The target is a HEAT repeat protein from Micromonosporaceae.

Target sequence: MPRPDPPPSALAAATSPDWATRAQAAQQLAPWADRDDIAAILSELVLDTGDTFVTESACVALLERGDVHGIRLIARAIVKLDYLVARVAANAEYPVYSSHIDHIYEAVSRHLLPNGPVHEVLNTCNTLSQDPDTDTAAGAAELLQWVRPWA

Starting binder sequence: MKWKKFMELVHKLIKSGFSKEAIRELIEFLNSLSPDERIYYTSFLLWLFFGIDYGPEVRELTRYR

Predicted complex (target, then binder):
Amino acid sequence: MPRPDPPPSALAAATSPDWATRAQAAQQLAPWADRDDIAAILSELVLDTGDTFVTESACVALLERGDVHGIRLIARAIVKLDYLVARVAANAEYPVYSSHIDHIYEAVSRHLLPNGPVHEVLNTCNTLSQDPDTDTAAGAAELLQWVRPWA
Amino acid sequence: MKWKKFMELVHKLIKSGFSKEAIRELIEFLNSLSPDERIYYTSFLLWLFFGIDYGPEVRELTRYR
């Protein structure tokens, strides 16, 4: 029983030069975050180099899924950002990724507060911290530390 | 990471029942920010505590400064 494919317009929108269009694409594609090909697209939108509102919109949409697939992508993005920020700083390059992490955690904060699903997110992070993918596990451990005080 | 410190202060504020010390610490943090950052962080407090969403207006103001 095949589920419908993502709208072709959403796939095209993900690479638009217009940031608002890319942010909308993240909303439209998030329901397919469990597919590896769509997960790759969403991961790039979380790390959008043109506008951190794309980052925030993608994270909001992934969190609104309410499942492990959205949180897994956010966890992996956090670790990749730590690496990218360190590489840029080491090379004295212009900091392309300087505020992405703040926008990711803003999206998480808006999802959890004031009365959001803190325990559900905590349990998912706890499970993912044991994931065989080391990036997923490391990112989930970082998220877990962030979420725990709100439980 | 500025957002992490901010949210630690927000958590302390809530947990302490808005104690004078927690308020002072949060004000000191906000005063350490640039004017654009201060506007952005304050708008989050308005949303969190009062349900007032200035997100679109704040995005416009901080992008064009």

All structures and effects on binding described here are computed predictions, not laboratory measurements.

## Design 1: position 7

In terms of predicted binding, p.Met7Phe is a large step backward from the starting binder, our initial working design. Met7, in the binder's first helix, rests against target Ser109, Trp146 and Trp150. The variant cannot be placed reliably on the target, perhaps because a rigid ring cannot follow a surface that flexible methionine fits.

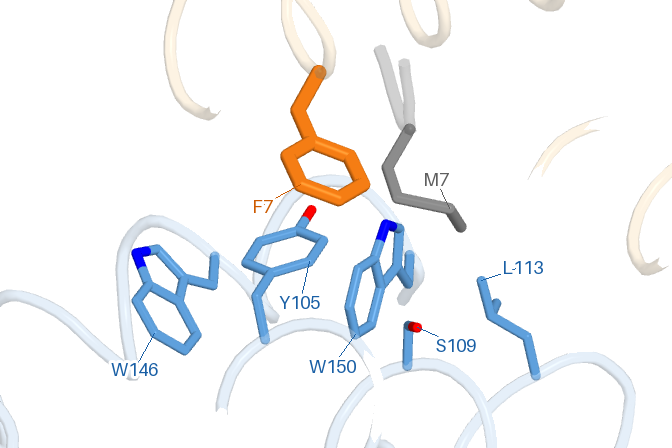
The p.Met7Phe site with target Tyr105, Ser109, Leu113, Trp146 and Trp150; close-ups show old side chains in gray, new ones in orange and target residues in blue. The close-ups each come from a single predicted structure, whose polar contacts are dashed; some don't hold up in repeat predictions, and the text doesn't count them.

## Design 2: positions 3 and 11

The variant with p.Trp3Phe and p.His11Gln shows poorer predicted binding than the working design. In helix 1, Phe3 still meets target Asp102, Tyr105 and Glu106, but loses tryptophan's reach to Trp146 and, lacking a ring NH, its hydrogen bond to Ser109. Gln11 preserves histidine's contacts with target Pro149 and Trp150, including a hydrogen bond to the proline backbone. This points toward position 3, although neither substitution is tested alone.

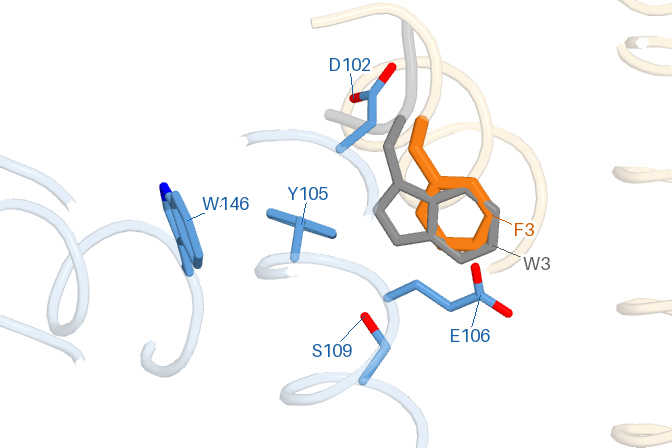
The p.Trp3Phe site with target Asp102, Tyr105, Glu106, Ser109 and Trp146.

## Design 3: positions 10 and 14

With p.Val10Ala and p.Ile14Leu in place, modelled binding is much weaker than for the working design. Both lie in helix 1 near target Trp150. Alanine gives up valine's glancing contact with that ring, while leucine maintains isoleucine's. Binder Trp3 also loses its backbone hydrogen bond to target Asp102, so these modest changes may disturb how the helix sits.

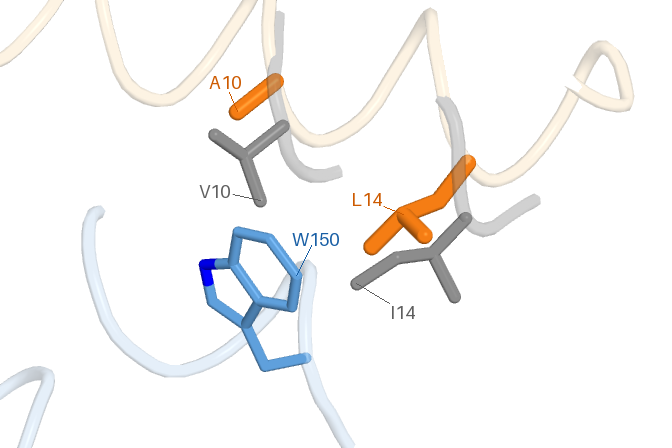
The p.Val10Ala and p.Ile14Leu sites with target Trp150.

## Design 4: helices 3 and 4

For predicted binding, combining p.Trp47Phe, p.Glu57Pro, p.Val58Ser and p.Leu61Pro is a major setback, leaving no dependable model of the complex. Of the replaced residues, only Trp47 in helix 3 steadily touches the target, at Arg110. The others lie in helix 4, which prolines could distort because they cannot donate backbone hydrogen bonds.

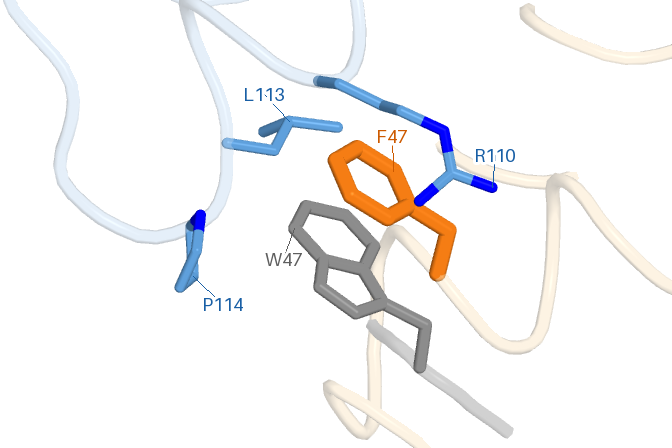
The p.Trp47Phe site, overlaid on the earlier pose, with target Arg110, Leu113 and Pro114.

## Design 5: helices 1 and 3

The variant with p.Lys2Arg, p.Lys4Leu, p.Phe44Leu and p.Trp47Tyr shows far poorer computed binding, and its placement is uncertain. In the working design, Lys2 grazes target Asp102, Lys4 lies against Trp146, and the rings of Phe44 and Trp47 both meet Arg110. Broad aromatic faces suit arginine's flat, charged end, so shrinking them may hurt, but the substitutions cannot be judged separately.

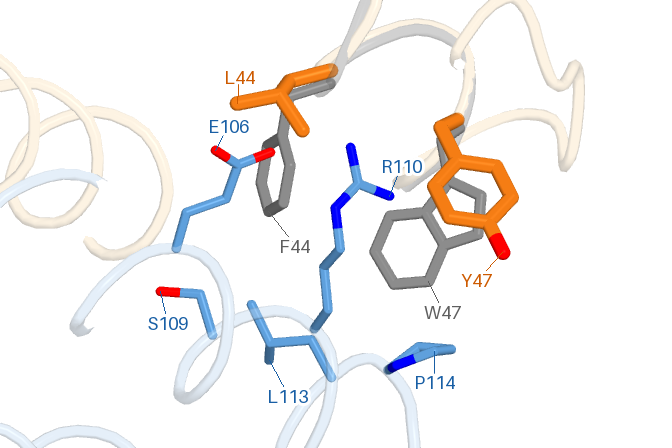
The p.Phe44Leu and p.Trp47Tyr sites, overlaid on the earlier pose, with target Glu106, Ser109, Arg110, Leu113 and Pro114.

## Design 6: position 7

With p.Met7Ile in place, binding is predicted to be much weaker than for the working design. Isoleucine keeps target Ser109 and Trp150, loses Trp146 and picks up Tyr105 and Leu113. Those contacts alone do not explain the drop. Since both a ring and a branched chain fare badly here, the site probably prefers methionine's slender, flexible shape.

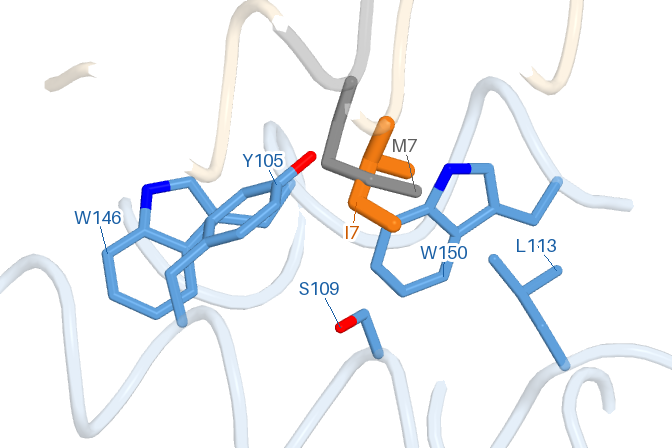
The p.Met7Ile site with target Tyr105, Ser109, Leu113, Trp146 and Trp150.

## Design 7: position 65

In terms of modelled binding, p.Arg65Phe is a large step backward from the working design, and no reliable docked arrangement emerges. Arg65, the binder's last residue, has no lasting contact with the target, so the contacts offer no explanation.

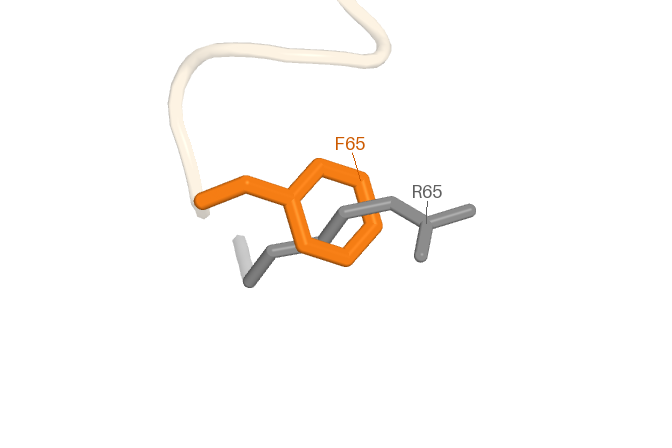
The p.Arg65Phe site, with no target residue near enough to draw.

## Design 8: helices 1 and 4

The variant with p.Trp3Phe, p.His11Gln, p.Lys15Arg and p.Thr62Arg shows better predicted binding and becomes the working design. Phe3 again gives up target Ser109 and Trp146, Gln11 preserves histidine's contacts, and position 15 stays off the interface. Where Thr62 made no steady contact, Arg62 reaches from helix 4 to form salt bridges with target Asp102 and Glu106 and lean against His103. The backbones of binder Lys2 and Lys4 also join Phe3 in hydrogen bonding to Asp102.

Only the two arginines distinguish this sequence from design 2. A positive charge suits this acidic patch, making Arg62 the likelier contributor, though Arg15 cannot be excluded.

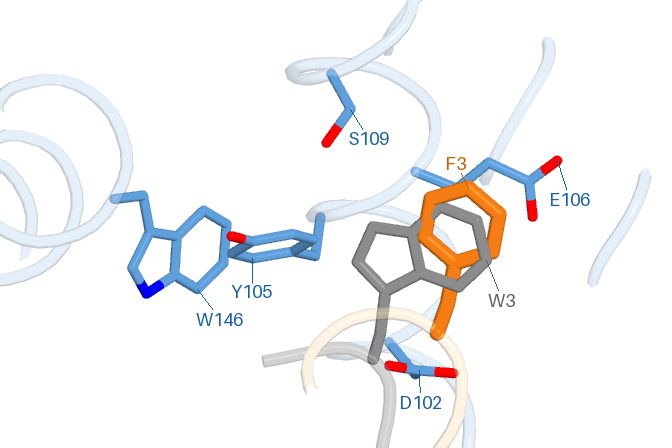
The p.Trp3Phe site with target Asp102, Tyr105, Glu106, Ser109 and Trp146.

## Design 9: position 44

With p.Phe44His in place, computed binding is much weaker than for the working design. Phe44 lies against target Arg110, whereas histidine meets Tyr105 and Glu106 as the binder shifts and its Lys2 loses the backbone bond to Asp102. A smaller, more polar ring is probably a poorer partner for the arginine.

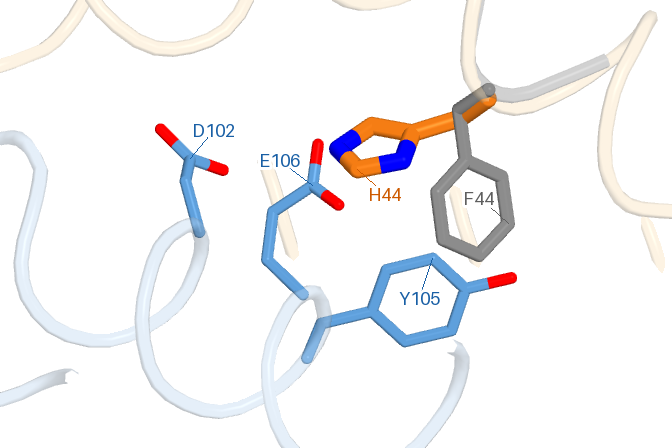
The p.Phe44His site, with the old binder overlaid on the new pose, beside target Asp102, Tyr105 and Glu106.

## Design 10: positions 3, 54, 59 and 62

For predicted binding, the set p.Phe3Trp, p.Tyr54Phe, p.Arg59Lys and p.Arg62Thr is a step down from the working design. Trp3 regains target Ser109 and Trp146, and loop position 54 remains out of contact. Lys59 keeps arginine's contact with target Phe53, adding a salt bridge to Glu56 and hydrogen bonds to His103 and the Thr52 backbone. Thr62, however, loses the salt bridges to target Asp102 and Glu106, which may outweigh all these additions.

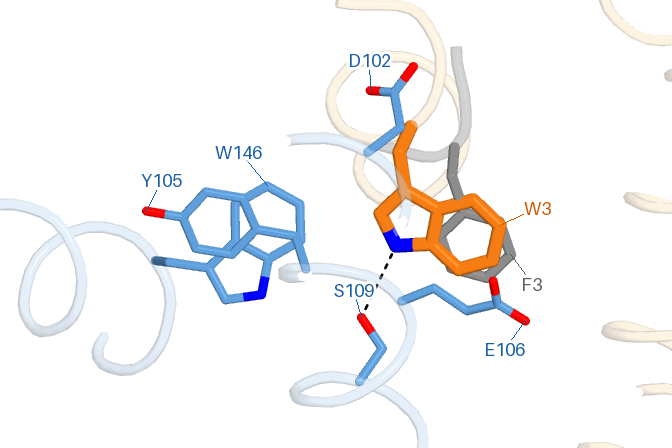
The p.Phe3Trp site with target Asp102, Tyr105, Glu106, Ser109 and Trp146.

## Design 11: position 59

The p.Arg59Trp variant shows poorer modelled binding than the working design. Tryptophan in helix 4 keeps target Phe53 and also touches Glu56 and Arg110, but binder Gln11 loses its hydrogen bond to target Pro149, and Met1 leaves Tyr105. Bulk here may unsettle the interface elsewhere, and removing a positive charge near Glu56 could also cost something.

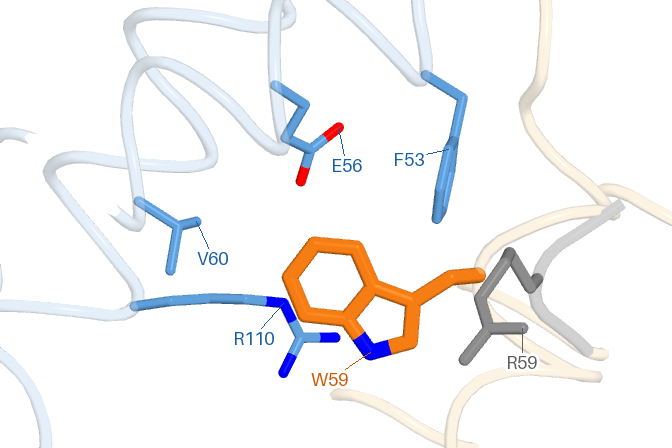
The p.Arg59Trp site with target Phe53, Glu56, Val60 and Arg110.

## Design 12: positions 40 and 63

With p.Tyr40Leu and p.Arg63Gln in place, predicted binding is far weaker than for the working design, with no trustworthy placement. Tyr40 in helix 3 hydrogen bonds to target Glu106 and Arg110, while Arg63 in helix 4 pairs with Asp51 and rests against Trp19. Leucine has no hydroxyl and glutamine no charge, so either loss could matter.

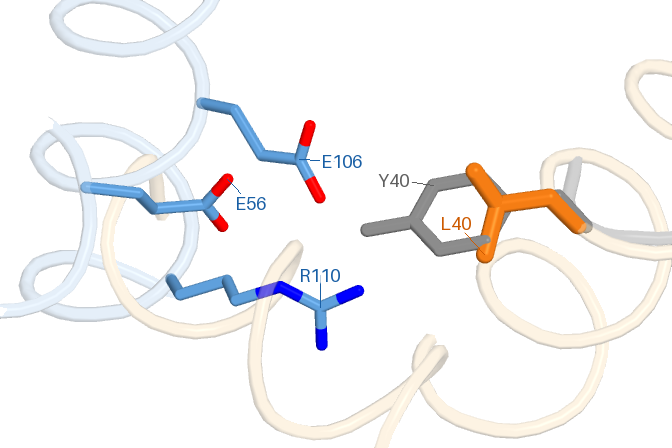
The p.Tyr40Leu site, overlaid on the earlier pose, with target Glu56, Glu106 and Arg110.

## Design 13: positions 1, 14, 40 and 59

In terms of computed binding, combining p.Met1Tyr, p.Ile14Pro, p.Tyr40Gln and p.Arg59Gln is a large step backward, and the complex is not modelled reliably. The substitutions alter Met1's fit against target Ile101, Asp102 and Tyr105, remove Tyr40's hydroxyl and shorten Arg59 beside target Phe53. Ile14 only brushes target Trp150, but proline there may disrupt helix 1. No single cause can be assigned.

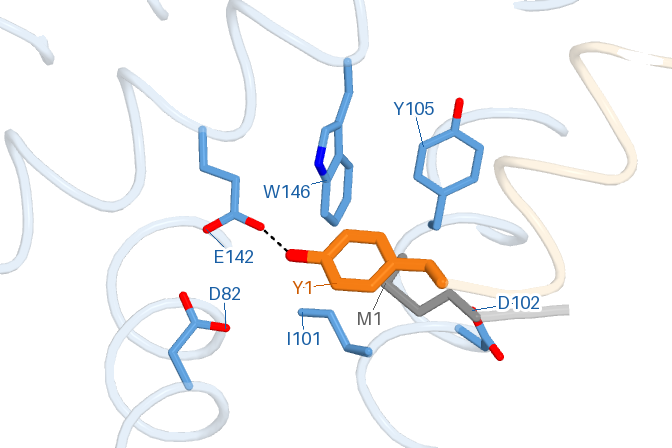
The p.Met1Tyr site with target Ile101, Asp102, Tyr105 and Trp146.

## Design 14: positions 1 and 40

The variant with p.Met1Arg and p.Tyr40Arg shows much poorer predicted binding than the working design. Arg1 makes a backbone hydrogen bond to target Asp102 but abandons methionine's contacts with Ile101 and Tyr105. Arg40 forms a salt bridge with target Glu106 but loses tyrosine's bond to Arg110, which it may repel, and the binder shifts. Extra positive charge near the acidic patch is apparently not enough.

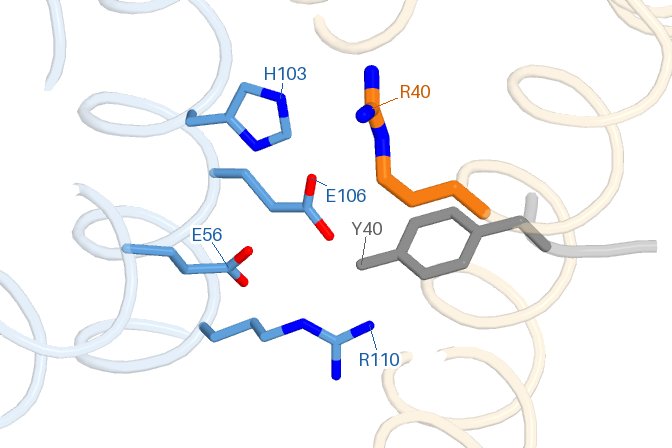
The p.Tyr40Arg site with target Glu56, His103, Glu106 and Arg110.

## Design 15: positions 9 and 24

With p.Leu9Phe and p.Arg24Lys in place, modelled binding is stronger, and both are carried into the working design. Neither position, in helices 1 and 2 respectively, steadily touches the target before or after. Binder Arg15 gains a hydrogen bond to the target's Pro149 backbone, so the benefit may be indirect, through how helix 1 is held.

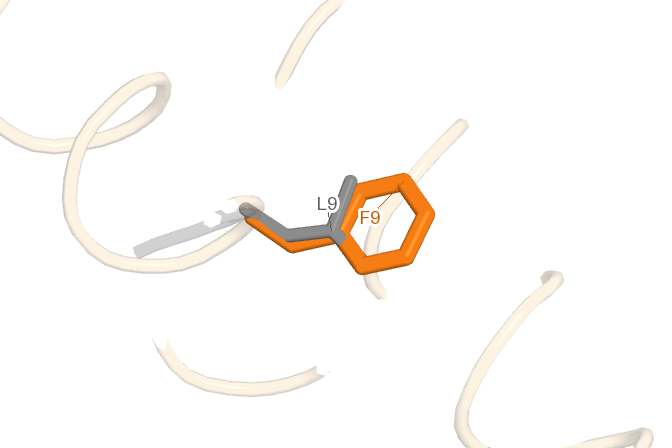
The p.Leu9Phe site, with no target residue near enough to draw.

## Design 16: position 65

In terms of predicted binding, p.Arg65Phe is an improvement over the working design and is retained. Arginine grazed target Gly50, and phenylalanine only brushes His103. Binder Arg59 leaves target Phe53 and nears the like-charged Arg110, so the contacts do not explain the gain. The same substitution fared much worse in design 7, suggesting that its effect depends on the surrounding sequence.

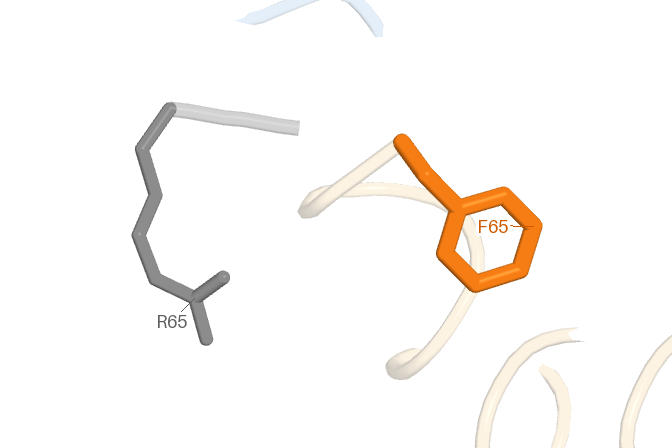
The p.Arg65Phe site, with the old binder overlaid on the new pose and no target residue near enough to draw.

## What the predictions favor

Design 16 is the best overall, with a confidently modelled interface and far better predicted binding than the start. It carries p.Trp3Phe, p.Leu9Phe, p.His11Gln, p.Lys15Arg, p.Arg24Lys, p.Thr62Arg and p.Arg65Phe.

Final binder sequence: MKFKKFMEFVQKLIRSGFSKEAIKELIEFLNSLSPDERIYYTSFLLWLFFGIDYGPEVRELRRYF

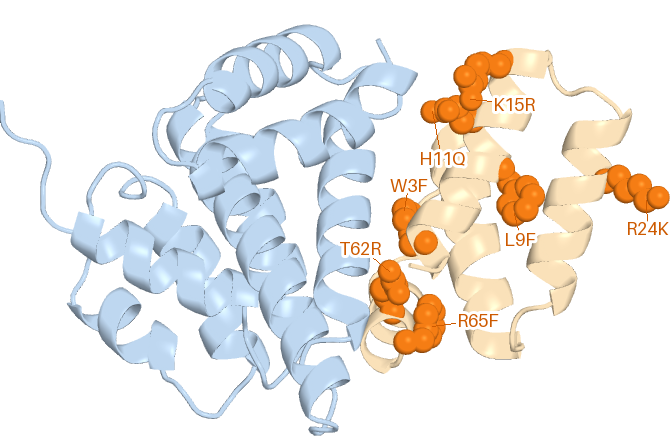
The final complex, with the target pale blue, the binder pale orange and side chains that differ from the start as orange spheres.

The predictions favor a binder that engages the target's acidic Asp102 and Glu106, using the backbone of residues 2 to 4 for Asp102 and an arginine at 62 for both. Arg63 supplies another positive charge for target Asp51. Along helix 1, flexible methionines at 1 and 7 suit the surface formed by target Ile101, Tyr105 and Trp150, while Phe3 and Gln11 work alongside the added arginines.

On helix 3, the models favor Tyr40 for hydrogen bonds to target Glu106 and Arg110, Phe44 against Arg110, and hydrophobic Trp47 and Leu48 by target Pro114. Support is firmest for Met7 and Phe44, where substitutions were tested alone.

The predictions argue against phenylalanine or isoleucine at 7, histidine at 44 and tryptophan at 59. Less certainly, since these came with other changes, they discourage replacing Tyr40 or putting prolines into the helices.